# A nanobody against a Bacteroides PIN family toxin

The nanobody covers a mostly helical surface of its target, a putative PIN family toxin from a Bacteroides toxin-antitoxin system. Leucine, valine and phenylalanine side chains lie there among serines and charged residues.

Target sequence: MRGARKKRVIVDTNCWISFLIGRKLSSLVSLLSDDRIDLVLCDELLEEIREVTQRPKFARYFPLEEVESLLSFLRLKGILFEPSQDIHICRDEEDDYLLALAVEAKAHYLVTGDKDLLVIKKITSCRIVDVKTFEEEMKI

Starting nanobody: DVQLVESGGGLVQPGGSLRLSCAASESISSIDVLAWYRQGPGEQRELVAVINDRGRTVYADSVKGRFTISRDNAKNMVYLLMSNLRPEDTAVYYCNRGFFTPWGQGTQVTVSS

In silico complex, binder last:
């Protein structure tokens, strides 16, 4: 048993897209290979990744067959959180579903570029940080 | 465009080993992610193994502990060492840069008694 506890990490959809399009693919592999990190996922997040990658401006970069292969791979490597049948409890009228996921999964990090989320800084024990801050704190 | 050419496939018995090679037409030192995929008969292509420029690796659970991806930047080669092969490993294997680049011809691996 390792002495350090694993960190539960949520990465928002736009960060995923940036990893996949930009020169941050190496960081994605480092994230997925790091034994200190448990990647937290849910069906809504995976479906959003599928939907965004298939928008016209992105679709030429993301053939659907390859996106499905990636999503299947992510399901195997991450902690898939099964959402409640009563999704509107997790979705306050004005809240982002990622905040609800962070609370339910007891996440340590929510990694995002969304300034409206970043100004919150923390929800319960989950820190809301940008990619740069996350990588620095995890020494990635 | 870098060209990646797969080789080393063949017929092997269950429990056997095989090493696949992927030769790059130019230096791979600047390529941040390299990966092996496979596609069985009538199946979707699936990601098998990934290696980044820092040597970090990720494997599909179906092959973890049996397959090893490696890169040799000096030789411009990517390898997939496959051991303890099973009939379900039968597929065409492809080497690719990143997750979403054009596919080569692949190399056939057939595991059969």
């Amino acid at each position: 048993m390792r002495g350090a506890r694993k960190k539960r990490v949520i990465v928002d959809t736009n960060c995923w897209i940036s990893f996949l399009i930009g020169r941050k693919l190496s960081s994605l592999v480092s994230l997925l290979s790091d034994d200190r990190i448990d990647l937290v996922l849910c069906d809504e997040l995976l479906e959003e990744i599928r939907e965004v990658t298939q928008r016209p401006k992105f679709a030429r970069y993301f053939p659907l067959e390859e996106v499905e292969s990636l999503l299947s791979f992510l399901r195997l490597k991450g902690i898939l959180f099964e959402p409640s049948q009563d999704i509107h409890i997790c979705r306050d009228e004005e809240d982002d579903y990622l905040l609800a996921l962070a609370v339910e999964a007891k996440a340590h990090y929510l990694v995002t570029g969304d300034k409206d989320l970043l100004v919150i800084k923390k929800i319960t024990s989950c820190r809301i940080v940008d990619v740069k801050t996350f990588e620095e704190e995890m020494k990635i | 465009d870098v060209q990646l050419v797969e080789s080393g496939g063949g017929l092997v018995q269950p429990g056997g080993s095989l090493r696949l090679s992927c030769a790059a037409s130019e230096s791979i030192s600047s390529i941040d992610v390299l990966a092996w995929y496979r596609q069985g008969p009538g199946e979707q292509r699936e990601l098998v193994a990934v290696i980044n420029d820092r040597g970090r690796t990720v494997y599909a659970d179906s092959v973890k502990g049996r397959f090893t991806i490696s890169r040799d930047n000096a030789k411009n080669m990517v390898y997939l060492l496959m051991s303890n092969l099973r009939p379900e490993d039968t597929a065409v294997y492809y080497c690719n840069r990143g997750f979403f680049t054009p596919w080569g011809q692949g190399t056939q691996v057939t595991v059969s008694s």

All structures and outcomes here reflect a computer model's assessment of the interface, and none comes from an experiment. Numbering is sequential along each chain, without an antibody scheme.

Initially, the binder's V33 in CDR1, V50 in CDR2 and F99 in CDR3 together cover target L25, V29 and L70. Binder N52 hydrogen bonds to target S26 and S30, while binder V58 rests against target L32, S33, F73 and K77. Each mutant of the binder is compared with the parent sequence, meaning the best design so far.

## Around target S26 and V29

The first mutant combines N to R at position 52, R to K at position 56 and F to M at position 99, and predicted affinity decreases sharply. No reliable pose emerges. A long arginine probably cannot reproduce the close hydrogen bonds of N52, although any of the three mutations could be responsible.

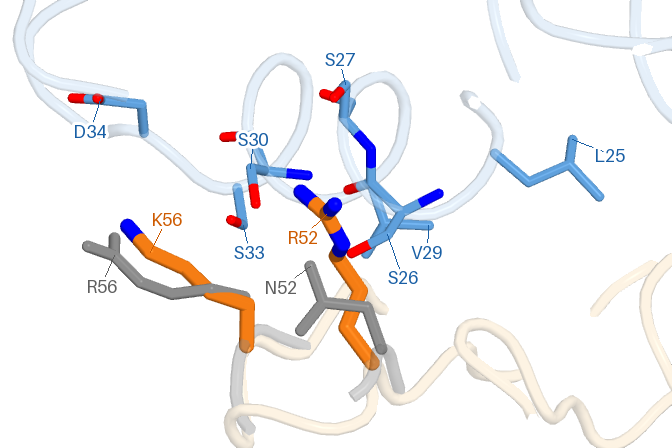
N to R at position 52 and R to K at position 56 are overlaid on the parent pose, with old side chains gray, new ones orange and target residues, including S26, S30 and S33, blue. Here and below, any dashes link polar atoms that lie close in one sampled model; the text counts only contacts that most of the models share.

Changing D to E at position 32 leaves predicted affinity about the same. The longer CDR1 side chain reaches the backbone of target L25 and S26, which aspartate only grazes, and binder R54 gains a hydrogen bond to target S30. The new bonds may merely repay the cost of displacing water, and the mutation is not kept.

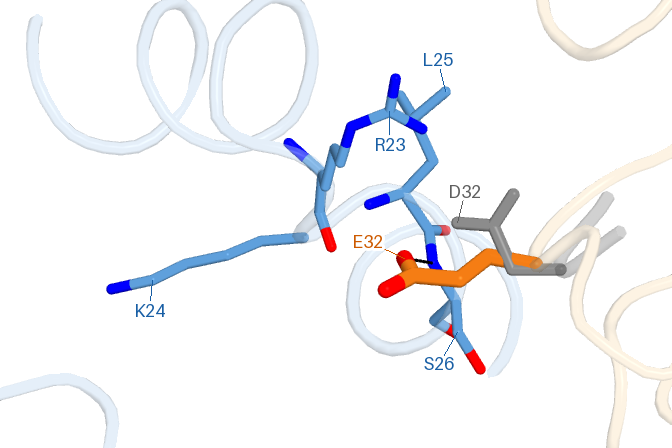
D to E at position 32 is shown beside target R23, K24, L25 and S26.

V to E at position 50 is predicted to impair binding severely. Valine lies against target V29, whereas the mutant has no dependable placement. Burying a charge against that nonpolar side chain is the likely problem.

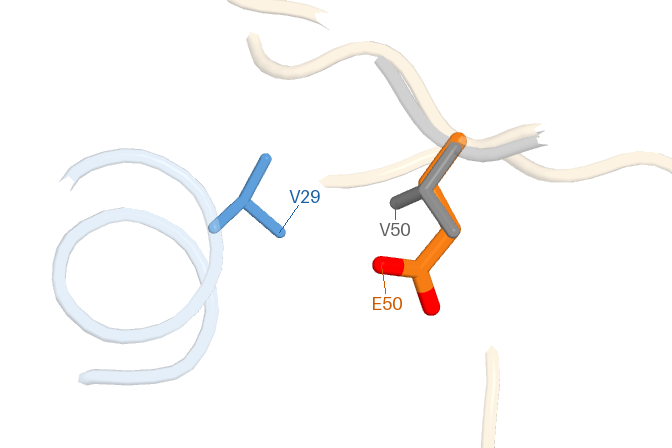
V to E at position 50 is overlaid on the parent pose near target V29.

For V to L at position 33, R to K at position 56 and F to N at position 99, the predicted effect is strongly negative. The pose becomes uncertain. Both V33 and F99 touch target L25 in the parent sequence, so enlarging one and making the other polar may spoil a shared hydrophobic patch.

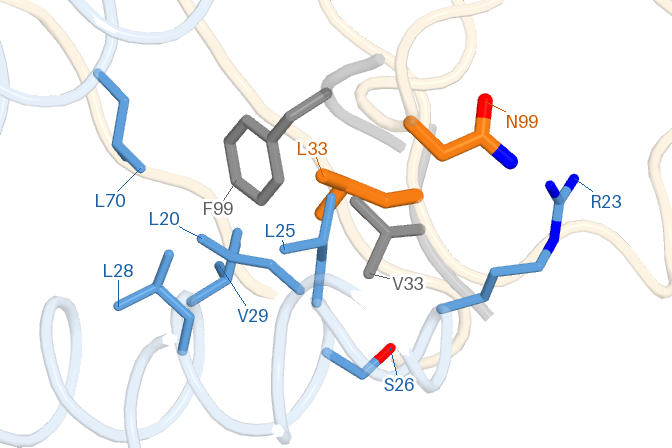
V to L at position 33 and F to N at position 99 appear with target L20, L25, V29 and L70.

## The edges near target S30 and E66

With R to E at position 54 and F to Y at position 100, predicted affinity is essentially unchanged. Position 54 in CDR2 only brushes the target with either charge, and tyrosine keeps little of phenylalanine's contact with target E66. Neither position seems to contribute much here.

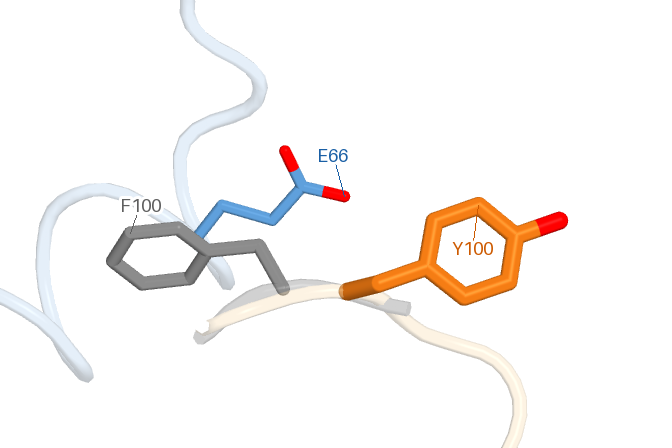
F to Y at position 100 is shown near target E66, with the old binder overlaid on the new pose.

The predicted effect of R to D at position 54, F to L at position 99 and T to S at position 101 is neutral, so the starting design remains the parent sequence. Positions 54 and 101 make little or no contact. Leucine loses most of F99's packing against target L25 and L70, so the contacts do not explain the tolerance, though staying hydrophobic may help.

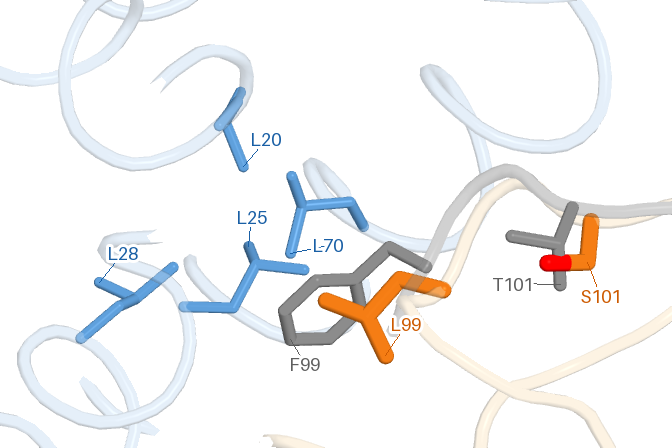
F to L at position 99 and T to S at position 101 appear with target L20, L25 and L70.

Combining D to E at position 32, R to E at position 56 and F to N at position 100 increases predicted affinity, and this mutant becomes the parent sequence. E32 again bonds to the target backbone, position 56 trades packing against target S33 for a hydrogen bond to target S30, and N100 hardly reaches target E66. Elsewhere, binder R45 forms a salt bridge with target E65, and binder T101 bonds to target E66. Since E32 alone is neutral, the gain probably involves the other mutations or the combination.

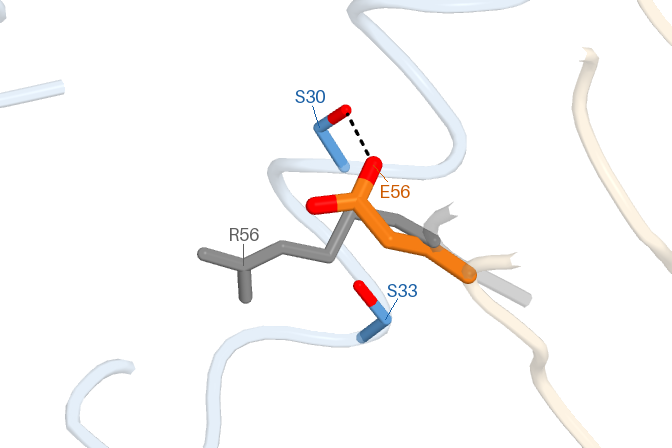
R to E at position 56 is shown with target S30 and S33.

## CDR2 and its neighbouring loops

V to Y at position 33 together with V to E at position 58 greatly decreases predicted affinity. No trustworthy pose remains. Tyrosine may crowd target L25 and V29, while glutamate brings a charge beside target L32 and F73 that nearby K77 may not offset. Their separate effects are unknown.

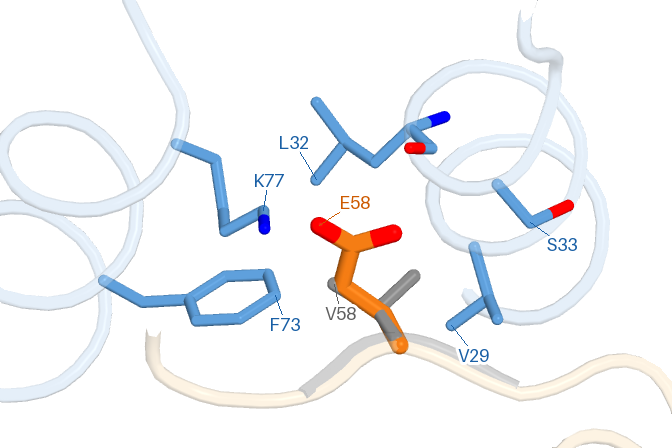
V to E at position 58 is overlaid on the parent pose among target L32, S33, F73 and K77.

D to N at position 53 is predicted to improve binding and is carried forward. Both side chains hydrogen bond to target S26, so that contact does not explain the gain, but a neutral amide may be easier to shield from water than a carboxylate. The interface also shifts: binder R45 adds a backbone hydrogen bond to target S69, binder F99 exchanges target L25 for F62, and binder V50 loses its packing against target V29 and F73.

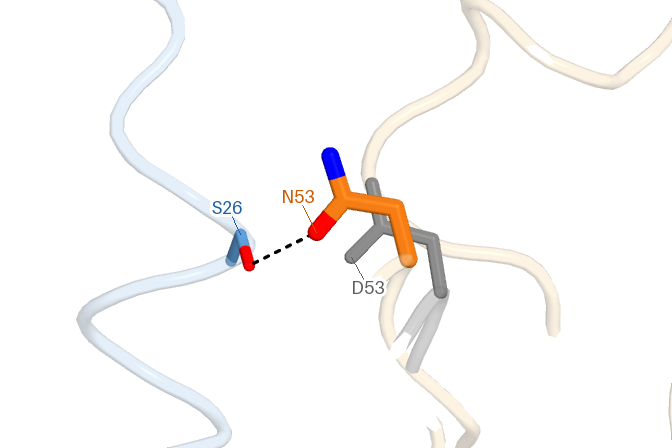
D to N at position 53 appears beside target S26.

N to Q at position 52 has a large negative predicted effect. Asparagine bonds to the backbone and side chain of target S26 and to target S30, while the glutamine mutant cannot be placed with confidence. The amide is the same and only one methylene is added, which suggests that this site demands an exact reach.

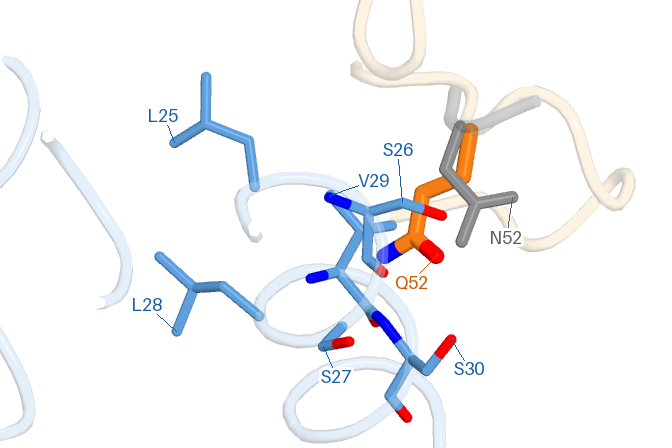
N to Q at position 52 is overlaid on the parent pose near target S26, V29 and S30.

## CDR3 and the nonpolar patch

When R to G at position 54 accompanies F to S at position 99, predicted affinity decreases steeply. The mutant lacks a convincing pose. In the parent sequence, R54 scarcely meets the target, but F99 nestles among target L20, F62, P63, E66 and V67. Losing that ring is the likelier cause, though glycine could also loosen CDR2.

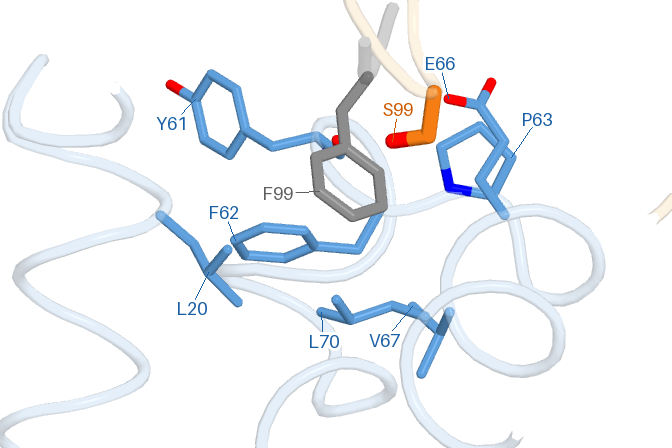
F to S at position 99 is overlaid on the parent pose among target L20, F62, E66 and V67.

Together, E to R at position 56, G to L at position 98 and N to A at position 100 are predicted to impair binding. Position 56 loses its hydrogen bond to target S30, and position 100 loses the one it now makes to the backbone of target Y61. L98 only skims target L25. The lost polar contacts plausibly outweigh the packing gained elsewhere.

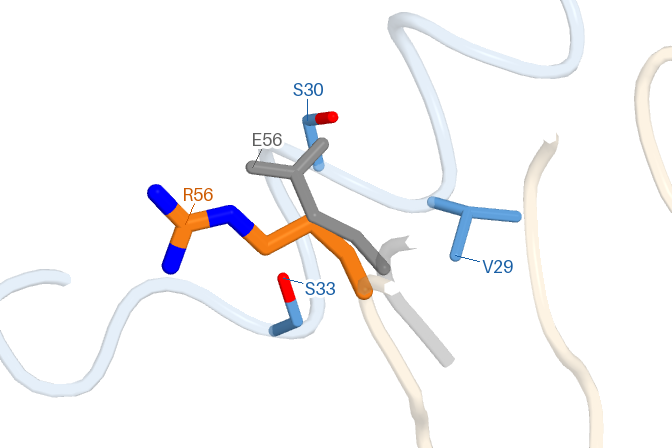
E to R at position 56 is shown with target V29, S30 and S33.

Pairing V to L at position 50 with G to L at position 98 has a positive predicted effect, and both enter the parent sequence. L50 reaches target V29 and F73, where valine has little contact left, and L98 settles against target L25. Both leucines appear to fill nonpolar gaps, but neither is tested alone.

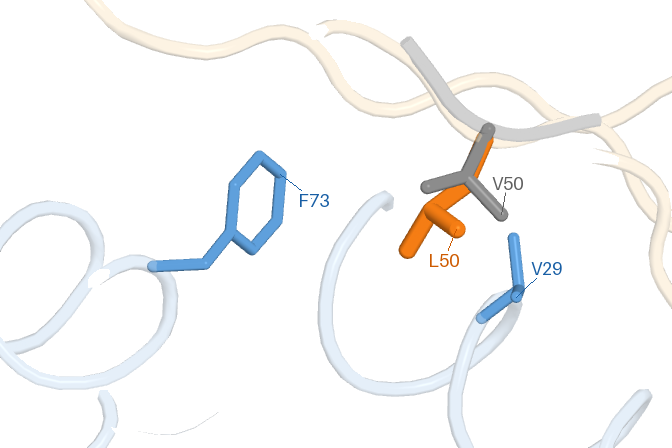
V to L at position 50 appears with target V29 and F73.

## Toward target F73 and K77

With V to D at position 33, L to I at position 50 and V to I at position 58, predicted affinity decreases by a wide margin. D33 bonds to target S27 instead of covering L25 and V29, and binder E32 loses its bonds to the target backbone. I50 keeps leucine's partners, while I58 gains target V29 but loses S33 and K77. A charge on the hydrophobic patch is a plausible cause, although it is not isolated.

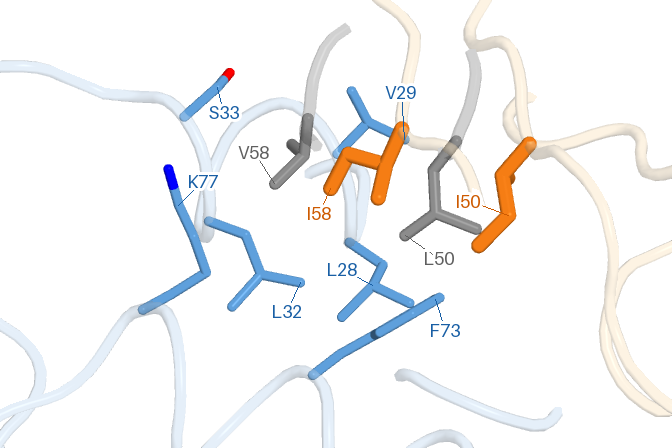
L to I at position 50 and V to I at position 58 are shown with target V29, L32, F73 and K77.

S to G at position 30, N to S at position 53 and Y to F at position 59 leave predicted affinity level and are not kept. Binder position 30 has no lasting contact, and S53 preserves the hydrogen bond to target S26. Position 59 bonds to target K77 through its backbone, which presumably makes the tyrosine hydroxyl dispensable.

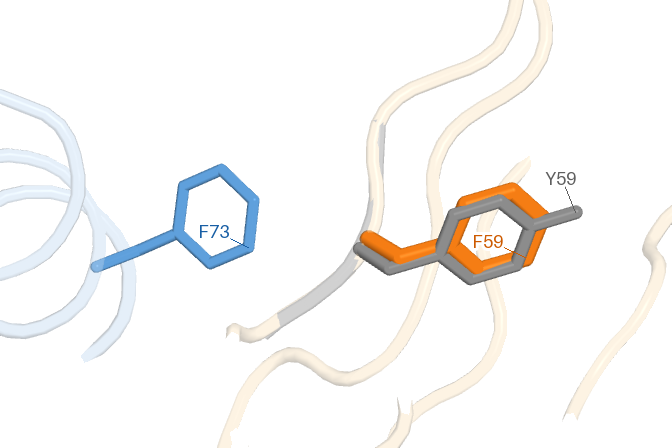
Y to F at position 59 appears near target F73.

Y to P at position 59 makes little difference to predicted affinity, and the parent sequence stands. The backbone bond to target K77 disappears, while binder L47 replaces R45 in bonding to target S69. This edge seems able to absorb a small rearrangement.

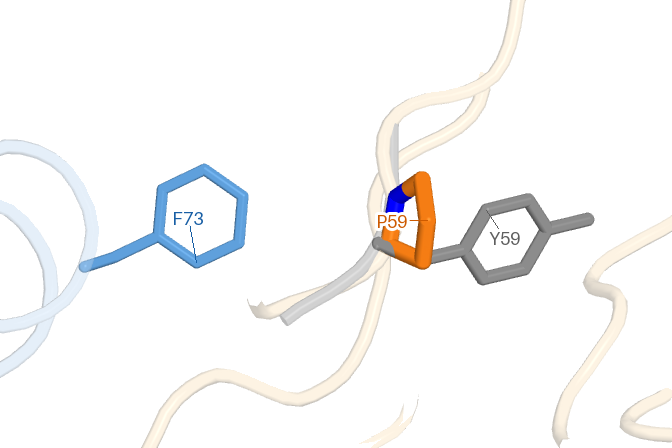
Y to P at position 59 is shown near target F73.

## The whole interface

The best design carries E32, L50, N53, E56, L98 and N100. Its modelled interface is confident, and its predicted affinity is far above that of the start.

Final sequence: DVQLVESGGGLVQPGGSLRLSCAASESISSIEVLAWYRQGPGEQRELVALINNRGETVYADSVKGRFTISRDNAKNMVYLLMSNLRPEDTAVYYCNRLFNTPWGQGTQVTVSS

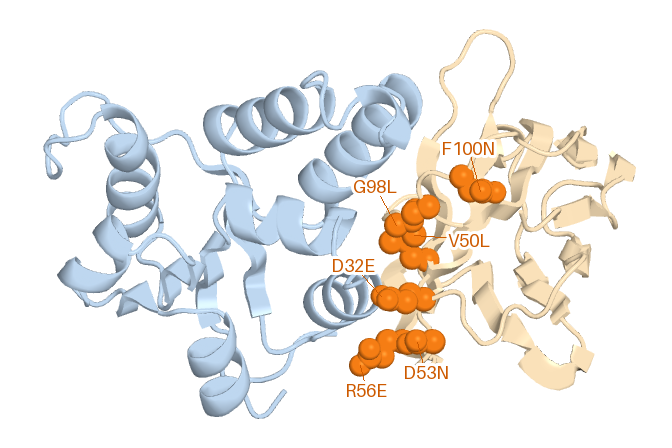
The final complex shows the target in pale blue and the binder in pale orange, with side chains that differ from the start as orange spheres.

The predictions favor a binder that covers the target's nonpolar surface with hydrophobic side chains: V33 and L98 on target L25, L50 on target V29 and F73, V58 on target L32 and F73, and F99 among target L20, F62 and L70. Leucine at position 99 is tolerated in one early mutant. Most of these preferences come from combined mutations and remain inferences.

Beside that patch, the predictions favor hydrogen bonding to target S26 and S30, with asparagine at position 52, a neutral polar residue at 53 and possibly glutamate at 56. Framework R45 and D61 add salt bridges to target E65 and K77, while binder positions 54 and 59 accept varied side chains. The predictions argue against a longer side chain at position 52 or a negative charge at 50 and, less directly, against extra bulk at 33, acidic residues at 33 or 58 and small polar residues at 99.